# Exploring a nanobody interface with a winged helix-turn-helix protein

The target is a winged helix-turn-helix domain-containing protein from Bacillota.

Target sequence: KDVTLTLKEYELLCLLLENKGIVLSRDRILDKVWGDAMGRESRTVDVHIRTLRQKLGPAGGCIETVRGIGYKLKGAD

Starting nanobody, numbered sequentially along the chain: QVQLVETGGGLVQPGGSLRLSCTASGFTLKDQVVTWYRQAPGKQRELVAVIFPDGGLTNYTDSVRGRFTISRDNTKNMVYLQMNSLKPEDTAVYYCNVMSLTSWGQGTQVTVSS

Computed backbone of the complex, before any changes:
Amino acid sequence: KDVTLTLKEYELLCLLLENKGIVLSRDRILDKVWGDAMGRESRTVDVHIRTLRQKLGPAGGCIETVRGIGYKLKGAD
Amino acid sequence: QVQLVETGGGLVQPGGSLRLSCTASGFTLKDQVVTWYRQAPGKQRELVAVIFPDGGLTNYTDSVRGRFTISRDNTKNMVYLQMNSLKPEDTAVYYCNVMSLTSWGQGTQVTVSS
């Protein structure tokens, strides 16, 4: 289990943590983490979610894919 | 019963220090990503600091970097937030959390005021 995160993986995790329980669209995530109107590849988000899940080990299961929309960190308060 | 309890808040003058404690019951914090959040009146809850289980990697929101230090003591099943050089804008209720927990604790009030 590897918890050494790249800057973008850290920023992605922090965005999910900031919005615990809230579904964030791929476009929203791309905008917030990469901050770049040129961020046209929403698959960048998917790749980073995959690596983040892998690095988080069992805790990676807390990141939920909301099919067709985006991702959320479980925590429905 | 699984829960996190925040303690250590209080009233402090600008420039002062406080240490917050996060105590887990019903589970161990050893392998958890533990976070501190804060929520000021009328504002959204914001992430303050995070600590990872392996190696104790830490990170902070920019407004607290260099002033706050998150740490963990696995022998006591606790996580701490040392807050130095406190400013009025740090006034908030502070919460700790882990990724798997679906609810918030009561939090601990920090008030920085003359």
């Amino acid at each position: 289990k590897d918890v050494t995160l790249t800057l973008k993986e850290y920023e992605l995790l922090c965005l999910l943590l900031e919005n615990k329980g809230i579904v964030l669209s791929r476009d929203r995530i791309l905008d917030k983490v990469w901050g770049d109107a040129m961020g046209r590849e929403s698959r960048t988000v998917d790749v980073h979610i995959r690596t983040l899940r892998q690095k988080l080990g069992p805790a990676g299961g807390c990141i939920e894919t909301v099919r067709g929309i985006g991702y959320k960190l479980k925590g429905a308060d | 019963q699984v829960q996190l309890v925040e303690t250590g808040g209080g009233l402090v003058q600008p420039g002062g220090s406080l240490r917050l404690s996060c105590t887990a019951s019903g589970f161990t914090l050893k392998d958890q990503v533990v976070t501190w959040y804060r929520q000021a009146p009328g504002k959204q809850r914001e992430l303050v600091a995070v600590i990872f289980p392996d190696g104790g990697l830490t990170n902070y929101t920019d407004s607290v970097r260099g002033r706050f230090t998150i740490s963990r003591d696995n022998t006591k099943n606790m996580v701490y937030l040392q807050m130095n050089s406190l400013k009025p804008e740090d006034t908030a209720v502070y919460y700790c959390n882990v990724m798997s927990l679906t609810s918030w604790g009561q939090g601990t009030q920090v008030t920085v005021s003359s």

All structures and binding changes described here are computed predictions, not experimental observations.

## 1. F52T and M99Q

Q: What happens when the nanobody takes two polar substitutions, F52T in its CDR2 loop and M99Q in CDR3?

A: Predicted affinity decreases sharply. In the starting design, F52 rests against target L5 and L13, while M99 meets target L13, L56 and C62. The variant has no reliable pose, plausibly because polar side chains suit this hydrophobic patch poorly. The starting design remains the baseline, the best so far.

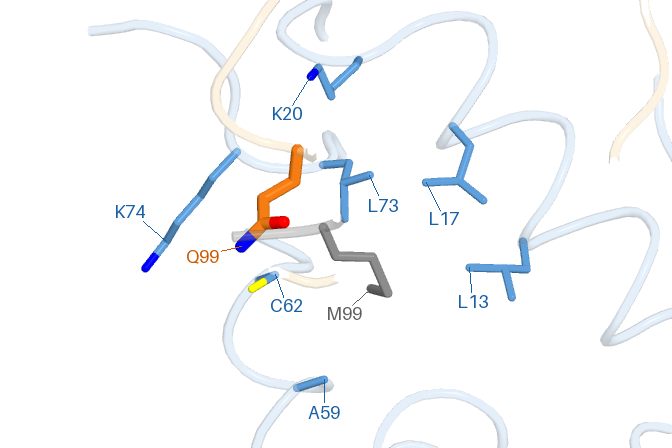
M99Q near target L13, C62 and L73, with the old side chain gray, the new one orange and target residues blue. Only one of the repeated predictions is pictured each time, with dashes for its possible hydrogen bonds; the text counts only contacts that most of the models share.

## 2. L57K and T102R

Q: How does the design respond to added positive charge, from L57K in CDR2 and T102R in CDR3?

A: The pair is predicted to be tolerated, ranking about level with the baseline. K57 reaches target Y10, whereas L57 has no consistent partner. Position 102 trades target G75 for K74, bringing like charges together. New packing and repulsion may offset each other. Neither substitution is kept.

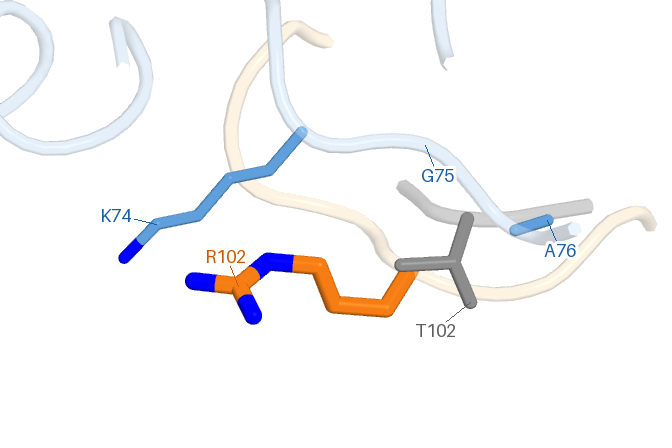
T102R beside target K74, G75 and A76.

## 3. V50L and D54E

Q: What comes of lengthening two CDR2 side chains with V50L and D54E?

A: Predicted affinity is essentially unchanged. V50 only grazes target Y10 and L17, while the longer leucine settles against Y10. D54 brushes target K1 and V3, but E54 finds no lasting contact. These modest shifts seem to matter little, and the baseline stands.

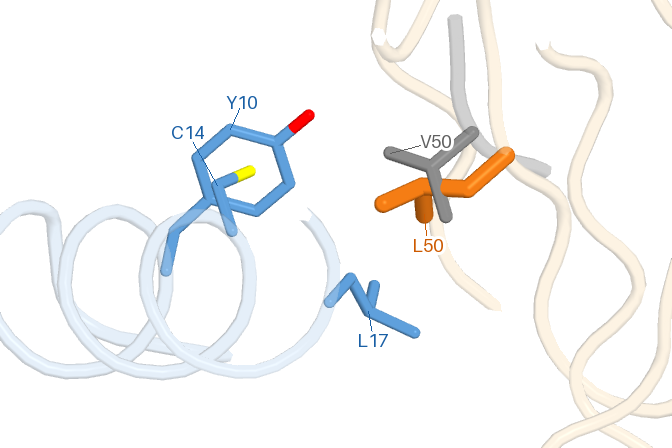
V50L with target Y10, C14 and L17.

## 4. V33T and T102K

Q: How does V33T in CDR1 fare alongside T102K in CDR3?

A: This design ranks far lower and is dropped. In the baseline, V33 has no regular target partner and T102 lies against target G75. The variant cannot be placed reliably, so contacts do not explain the loss. Positive charge alone is a doubtful cause, since design 2 tolerates arginine at 102.

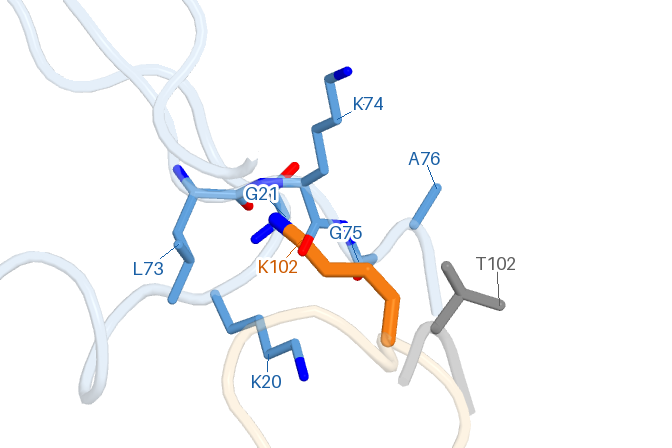
T102K laid onto the baseline pose, near target K20, K74 and G75.

## 5. F52L and L57N

Q: What do F52L and L57N do together in CDR2?

A: The nanobody is predicted to bind more tightly. L52 keeps the contact with target L5 but gives up L13. N57 hydrogen-bonds to the backbone of target V3, which the previously unengaged leucine side chain cannot do. Binder M99 also gains target L73. Either substitution could be responsible, and both enter the baseline.

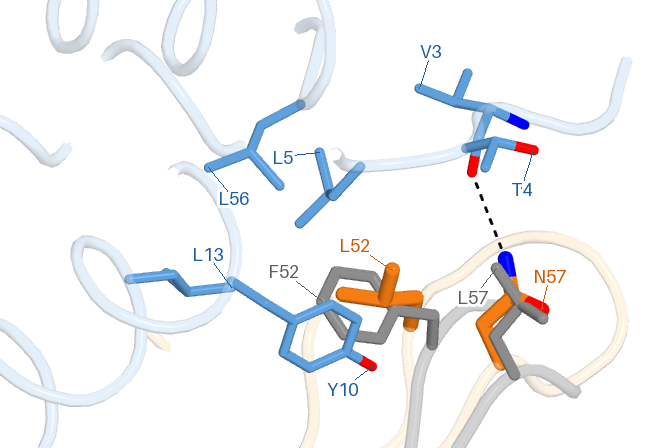
F52L and L57N among target V3, L5, Y10 and L13.

## 6. D31W and L52F

Q: What follows from two aromatic substitutions, D31W in CDR1 and L52F in CDR2?

A: The predicted effect is negative. D31 skims target A59, whereas W31 leans on target K1. F52 adds target Y10 and L13 to its L5 contact, and the backbone of binder T58 bonds to Y10. However, N57 loses its bond to target V3, and M99 loses target L56 and L73. The added bulk may displace more useful contacts, and the baseline stays.

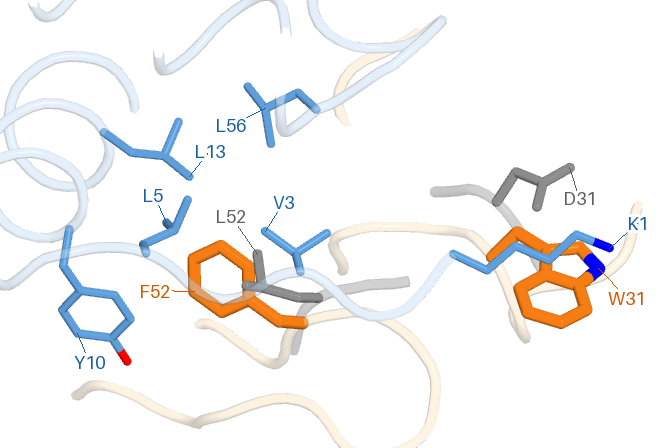
L52F and D31W with target K1, L5, Y10 and L13.

## 7. L52V and N57L

Q: Where do the CDR2 substitutions L52V and N57L leave the design?

A: It ranks lower, so neither is retained. The shorter V52 loses target L5 and only brushes L13 and L56. L57 lies against target L5 and Y10, but the hydrogen bond to V3 is gone. That new packing apparently does not repay the losses.

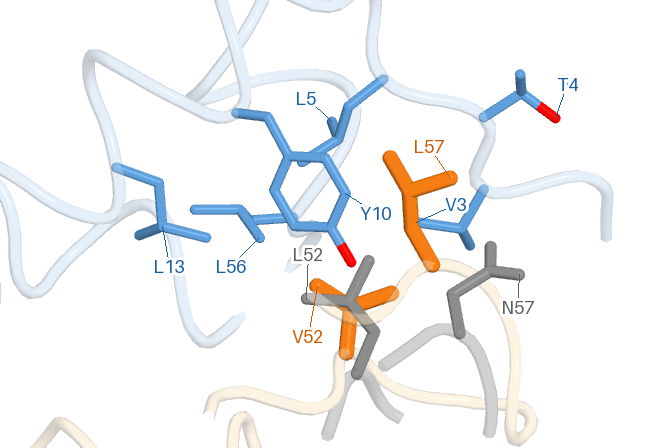
N57L and L52V near target V3, L5, Y10 and L13.

## 8. L52Y and T102N

Q: What is the effect of L52Y in CDR2 with T102N in CDR3?

A: The combination is predicted to be severely damaging. Baseline L52 contacts target L5 and T102 contacts target G75, but no dependable pose emerges for the variant. Tyrosine's bulk and hydroxyl may fit the hydrophobic patch badly, though N102 could also contribute. The baseline is unchanged.

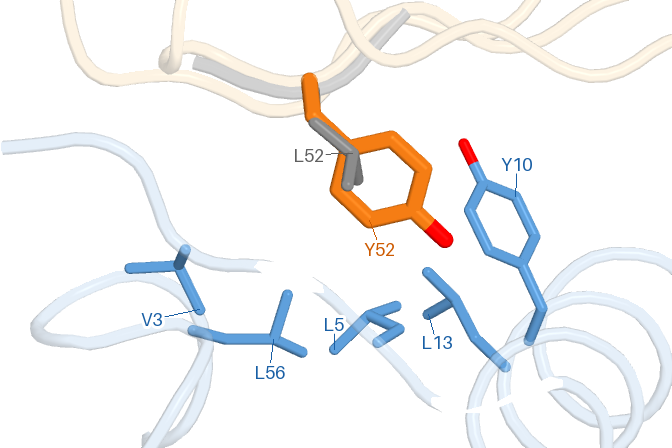
L52Y overlaid on the baseline pose, with target V3, L5, Y10 and L13.

## 9. D54S and T102F

Q: How do D54S in CDR2 and T102F in CDR3 change the prediction?

A: Predicted affinity increases. In the current baseline, D54 hydrogen-bonds to the backbone of target V3 but sits near the negatively charged target D2. Neutral S54 keeps the bond and rests against D2, probably easing repulsion. Meanwhile, F102 spreads across target K20, G21, L73, K74 and G75, where threonine meets only G75. Both are carried forward, their separate contributions unknown.

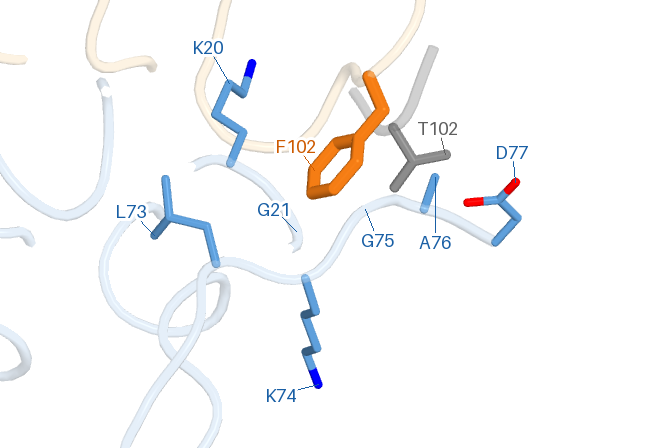
T102F beside target K20, G21, L73, K74 and G75.

## 10. L52F and M99G

Q: What if L52F in CDR2 is paired with M99G in CDR3?

A: The design is predicted to bind far more weakly and is set aside. Baseline L52 covers target V3 and L5, and M99 nestles among target L13, L56, C62 and L73. The variant has no trustworthy pose. Earlier designs dock with F52, so suspicion falls on glycine leaving methionine's site empty, although that change is not tested alone.

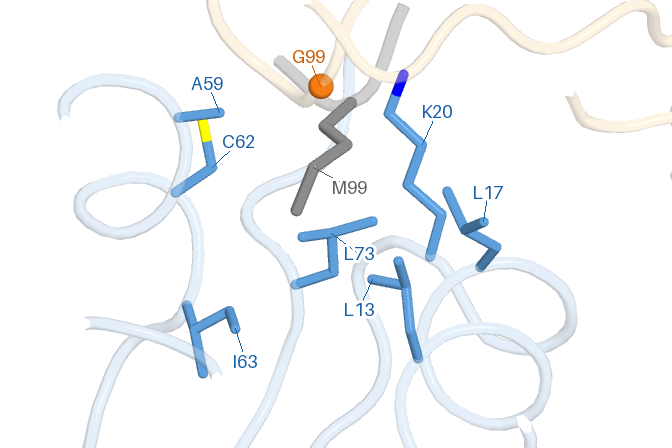
M99G amid target L13, A59, C62 and L73.

## 11. N57Y and N59I

Q: What results from replacing two CDR2 asparagines through N57Y and N59I?

A: Predicted affinity decreases steeply. Y57 lies along target V3, T4 and L5 but lacks asparagine's bond to the V3 backbone. I59 contacts target Y10, as N59 does. Elsewhere, target L56 passes from binder M99 to L52, and F102 loses target L73. The missing bond and shifted packing may both matter. The baseline keeps its asparagines.

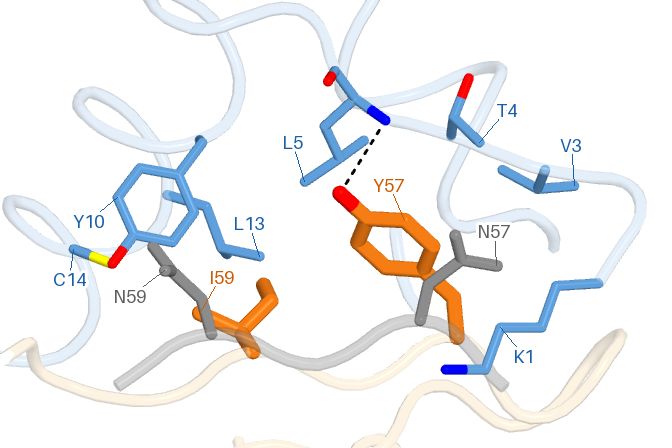
N57Y and N59I with target V3, T4, L5 and Y10.

## 12. M99S and F102E

Q: How does CDR3 take M99S and F102E?

A: The variant ranks lower and is not kept. S99 retains target C62 and L73 but loses L13 and L56, while E102 keeps only G75 from phenylalanine's broad target footprint. Binder Y37 gains packing with target L17, and the N57 backbone bonds to target Y10, apparently too little to offset the reduced hydrophobic coverage.

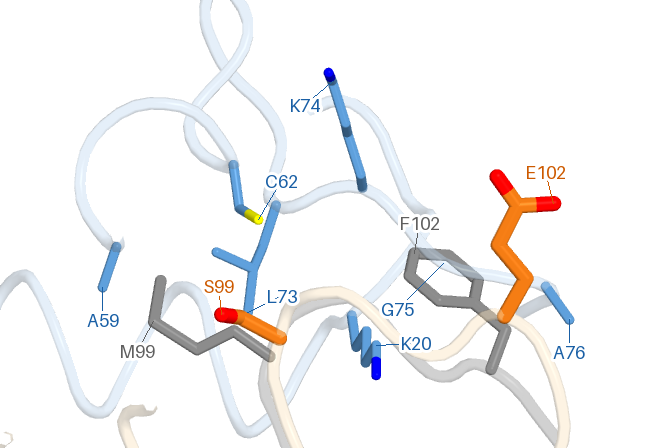
M99S and F102E near target C62, L73 and G75.

## 13. V34P and F102T

Q: What happens with V34P in CDR1 and F102T in CDR3?

A: The pair is predicted to be advantageous and joins the baseline. T102 gives up the ring's wide coverage, keeping target G75 and adding a backbone-to-backbone hydrogen bond with A76. Position 34 has no persistent target contact before or after, yet binder D31, Y37 and P53 gain packing with target P58, L17 and V3, respectively. Proline's restricted backbone may help seat the loops, but its effect is not isolated.

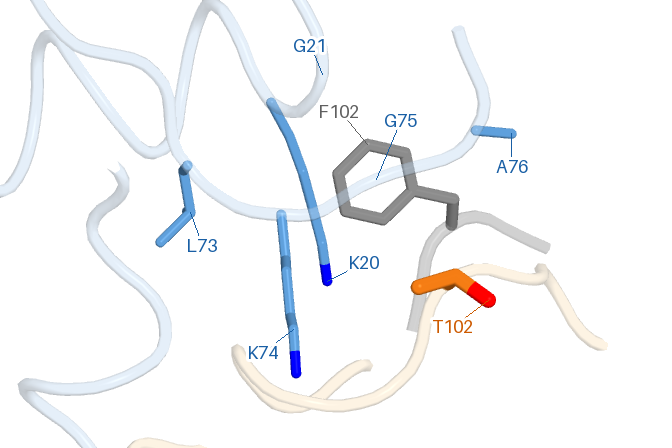
F102T beside target K20, L73, G75 and A76.

## 14. T35S and S54N

Q: Where does a design with T35S in CDR1 and S54N in CDR2 rank?

A: It ranks about the same. Without threonine's methyl group, position 35 goes from resting on target L17 to grazing it. S54, which now bonds to the backbone of target K1, gives way to an asparagine that simply touches K1. Neither original interaction looks decisive here, and the baseline stands.

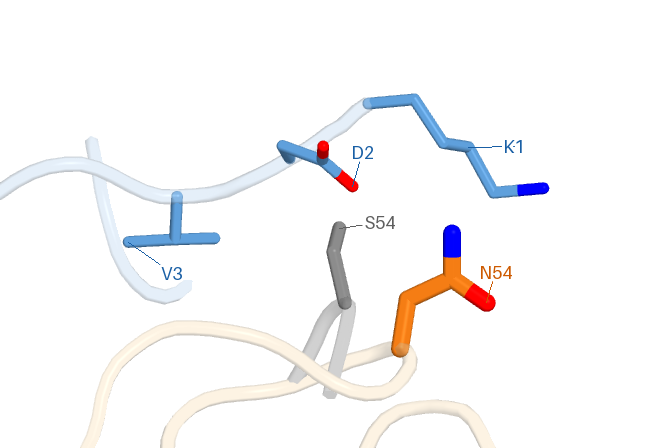
S54N next to target K1, D2 and V3.

## 15. N97K and L101I

Q: What do the CDR3 substitutions N97K and L101I bring?

A: The predicted effect is strongly negative. In the baseline, both N97 and the backbone of L101 hydrogen-bond to target K20. The variant yields no convincing pose. A lysine at 97 could repel K20, and isoleucine's branching near the backbone could disturb the loop. Both are discarded.

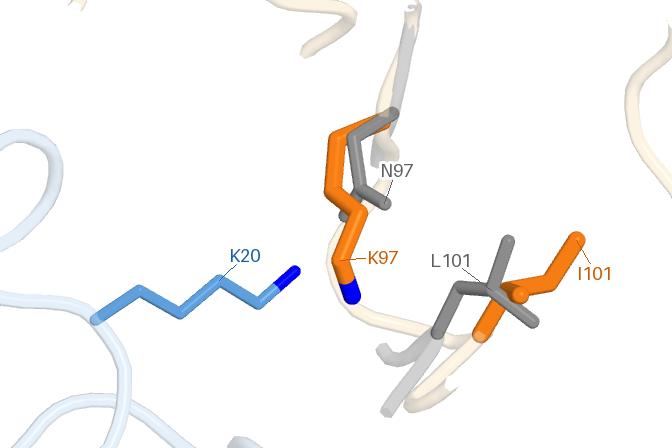
L101I and N97K placed on the baseline pose, with target K20.

## 16. V98S and T102I

Q: How does the nanobody fare with V98S and T102I in CDR3?

A: It is predicted to bind more weakly. S98 preserves the backbone bond to target K20. I102 keeps threonine's contact with target G75 and backbone bond with A76, and adds packing against A76. The contacts leave this decline unexplained, and the baseline remains.

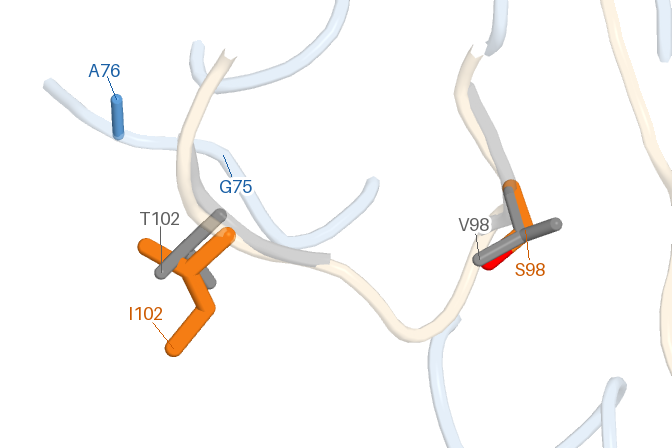
T102I and V98S with target G75 and A76.

## 17. S54T and S100L

Q: What is the outcome of S54T in CDR2 plus S100L in CDR3?

A: The design ranks far lower and is not adopted. T54 keeps the bond to the target K1 backbone and adds packing there, while position 100 only skims target C62 either way. Binder V50 gains target Y10, and T35 loses target L17. Such small changes do not account for so large a drop.

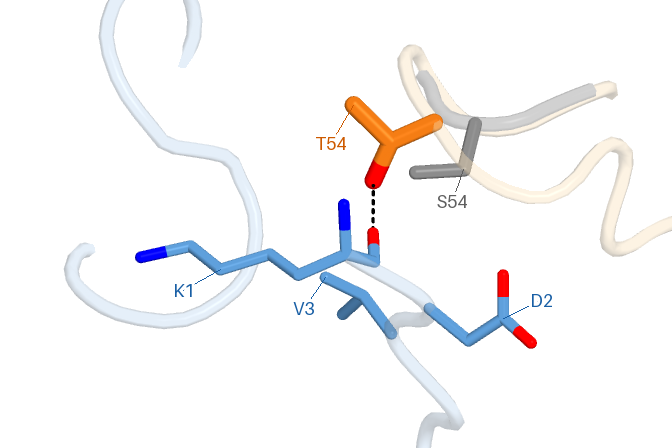
S54T near target K1, D2 and V3.

## The resulting nanobody

Design 13 is the overall best and ranks far higher than the start, with moderate confidence in its predicted interface. It carries V34P, F52L, D54S and L57N, and position 102 is back to its original threonine.

Final sequence: QVQLVETGGGLVQPGGSLRLSCTASGFTLKDQVPTWYRQAPGKQRELVAVILPSGGNTNYTDSVRGRFTISRDNTKNMVYLQMNSLKPEDTAVYYCNVMSLTSWGQGTQVTVSS

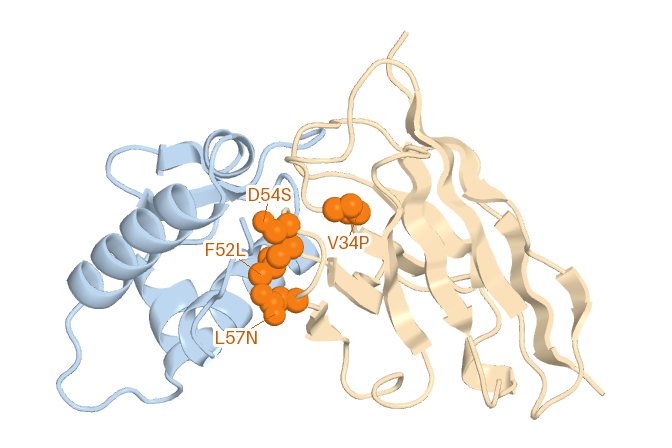
The whole final complex, with the target pale blue, the binder pale orange and side chains that differ from the start as orange spheres.

## What this target wants from a binder

The predictions favor well-fitted hydrophobic side chains at the center. Binder M99 reaches target L13, L56, A59, C62 and L73, while L52 covers target V3, L5 and Y10. Binder T35 and V50 join framework residues Y37 and L47 around target L17, although those two framework positions are never varied.

Around this center, the favored side chains are mostly neutral and polar. N57 bonds to the target V3 backbone and S54 to the K1 backbone, while N59 and the backbones of binder N57 and T58 engage target Y10. N97 and the backbones of V98 and L101 hold target K20. T102 lies along target G75 and A76, though phenylalanine there also features in an improved design. P34 may help indirectly.

Because substitutions come in pairs, the cautions are inferences. The predictions argue against small or polar replacements for M99, against threonine, valine or tyrosine at 52, against hydrophobic replacements for N57, and against positive charge at 97. Extra contacts alone are a poor guide: the favored design combines hydrophobic coverage with hydrogen bonds to the target's backbone and K20.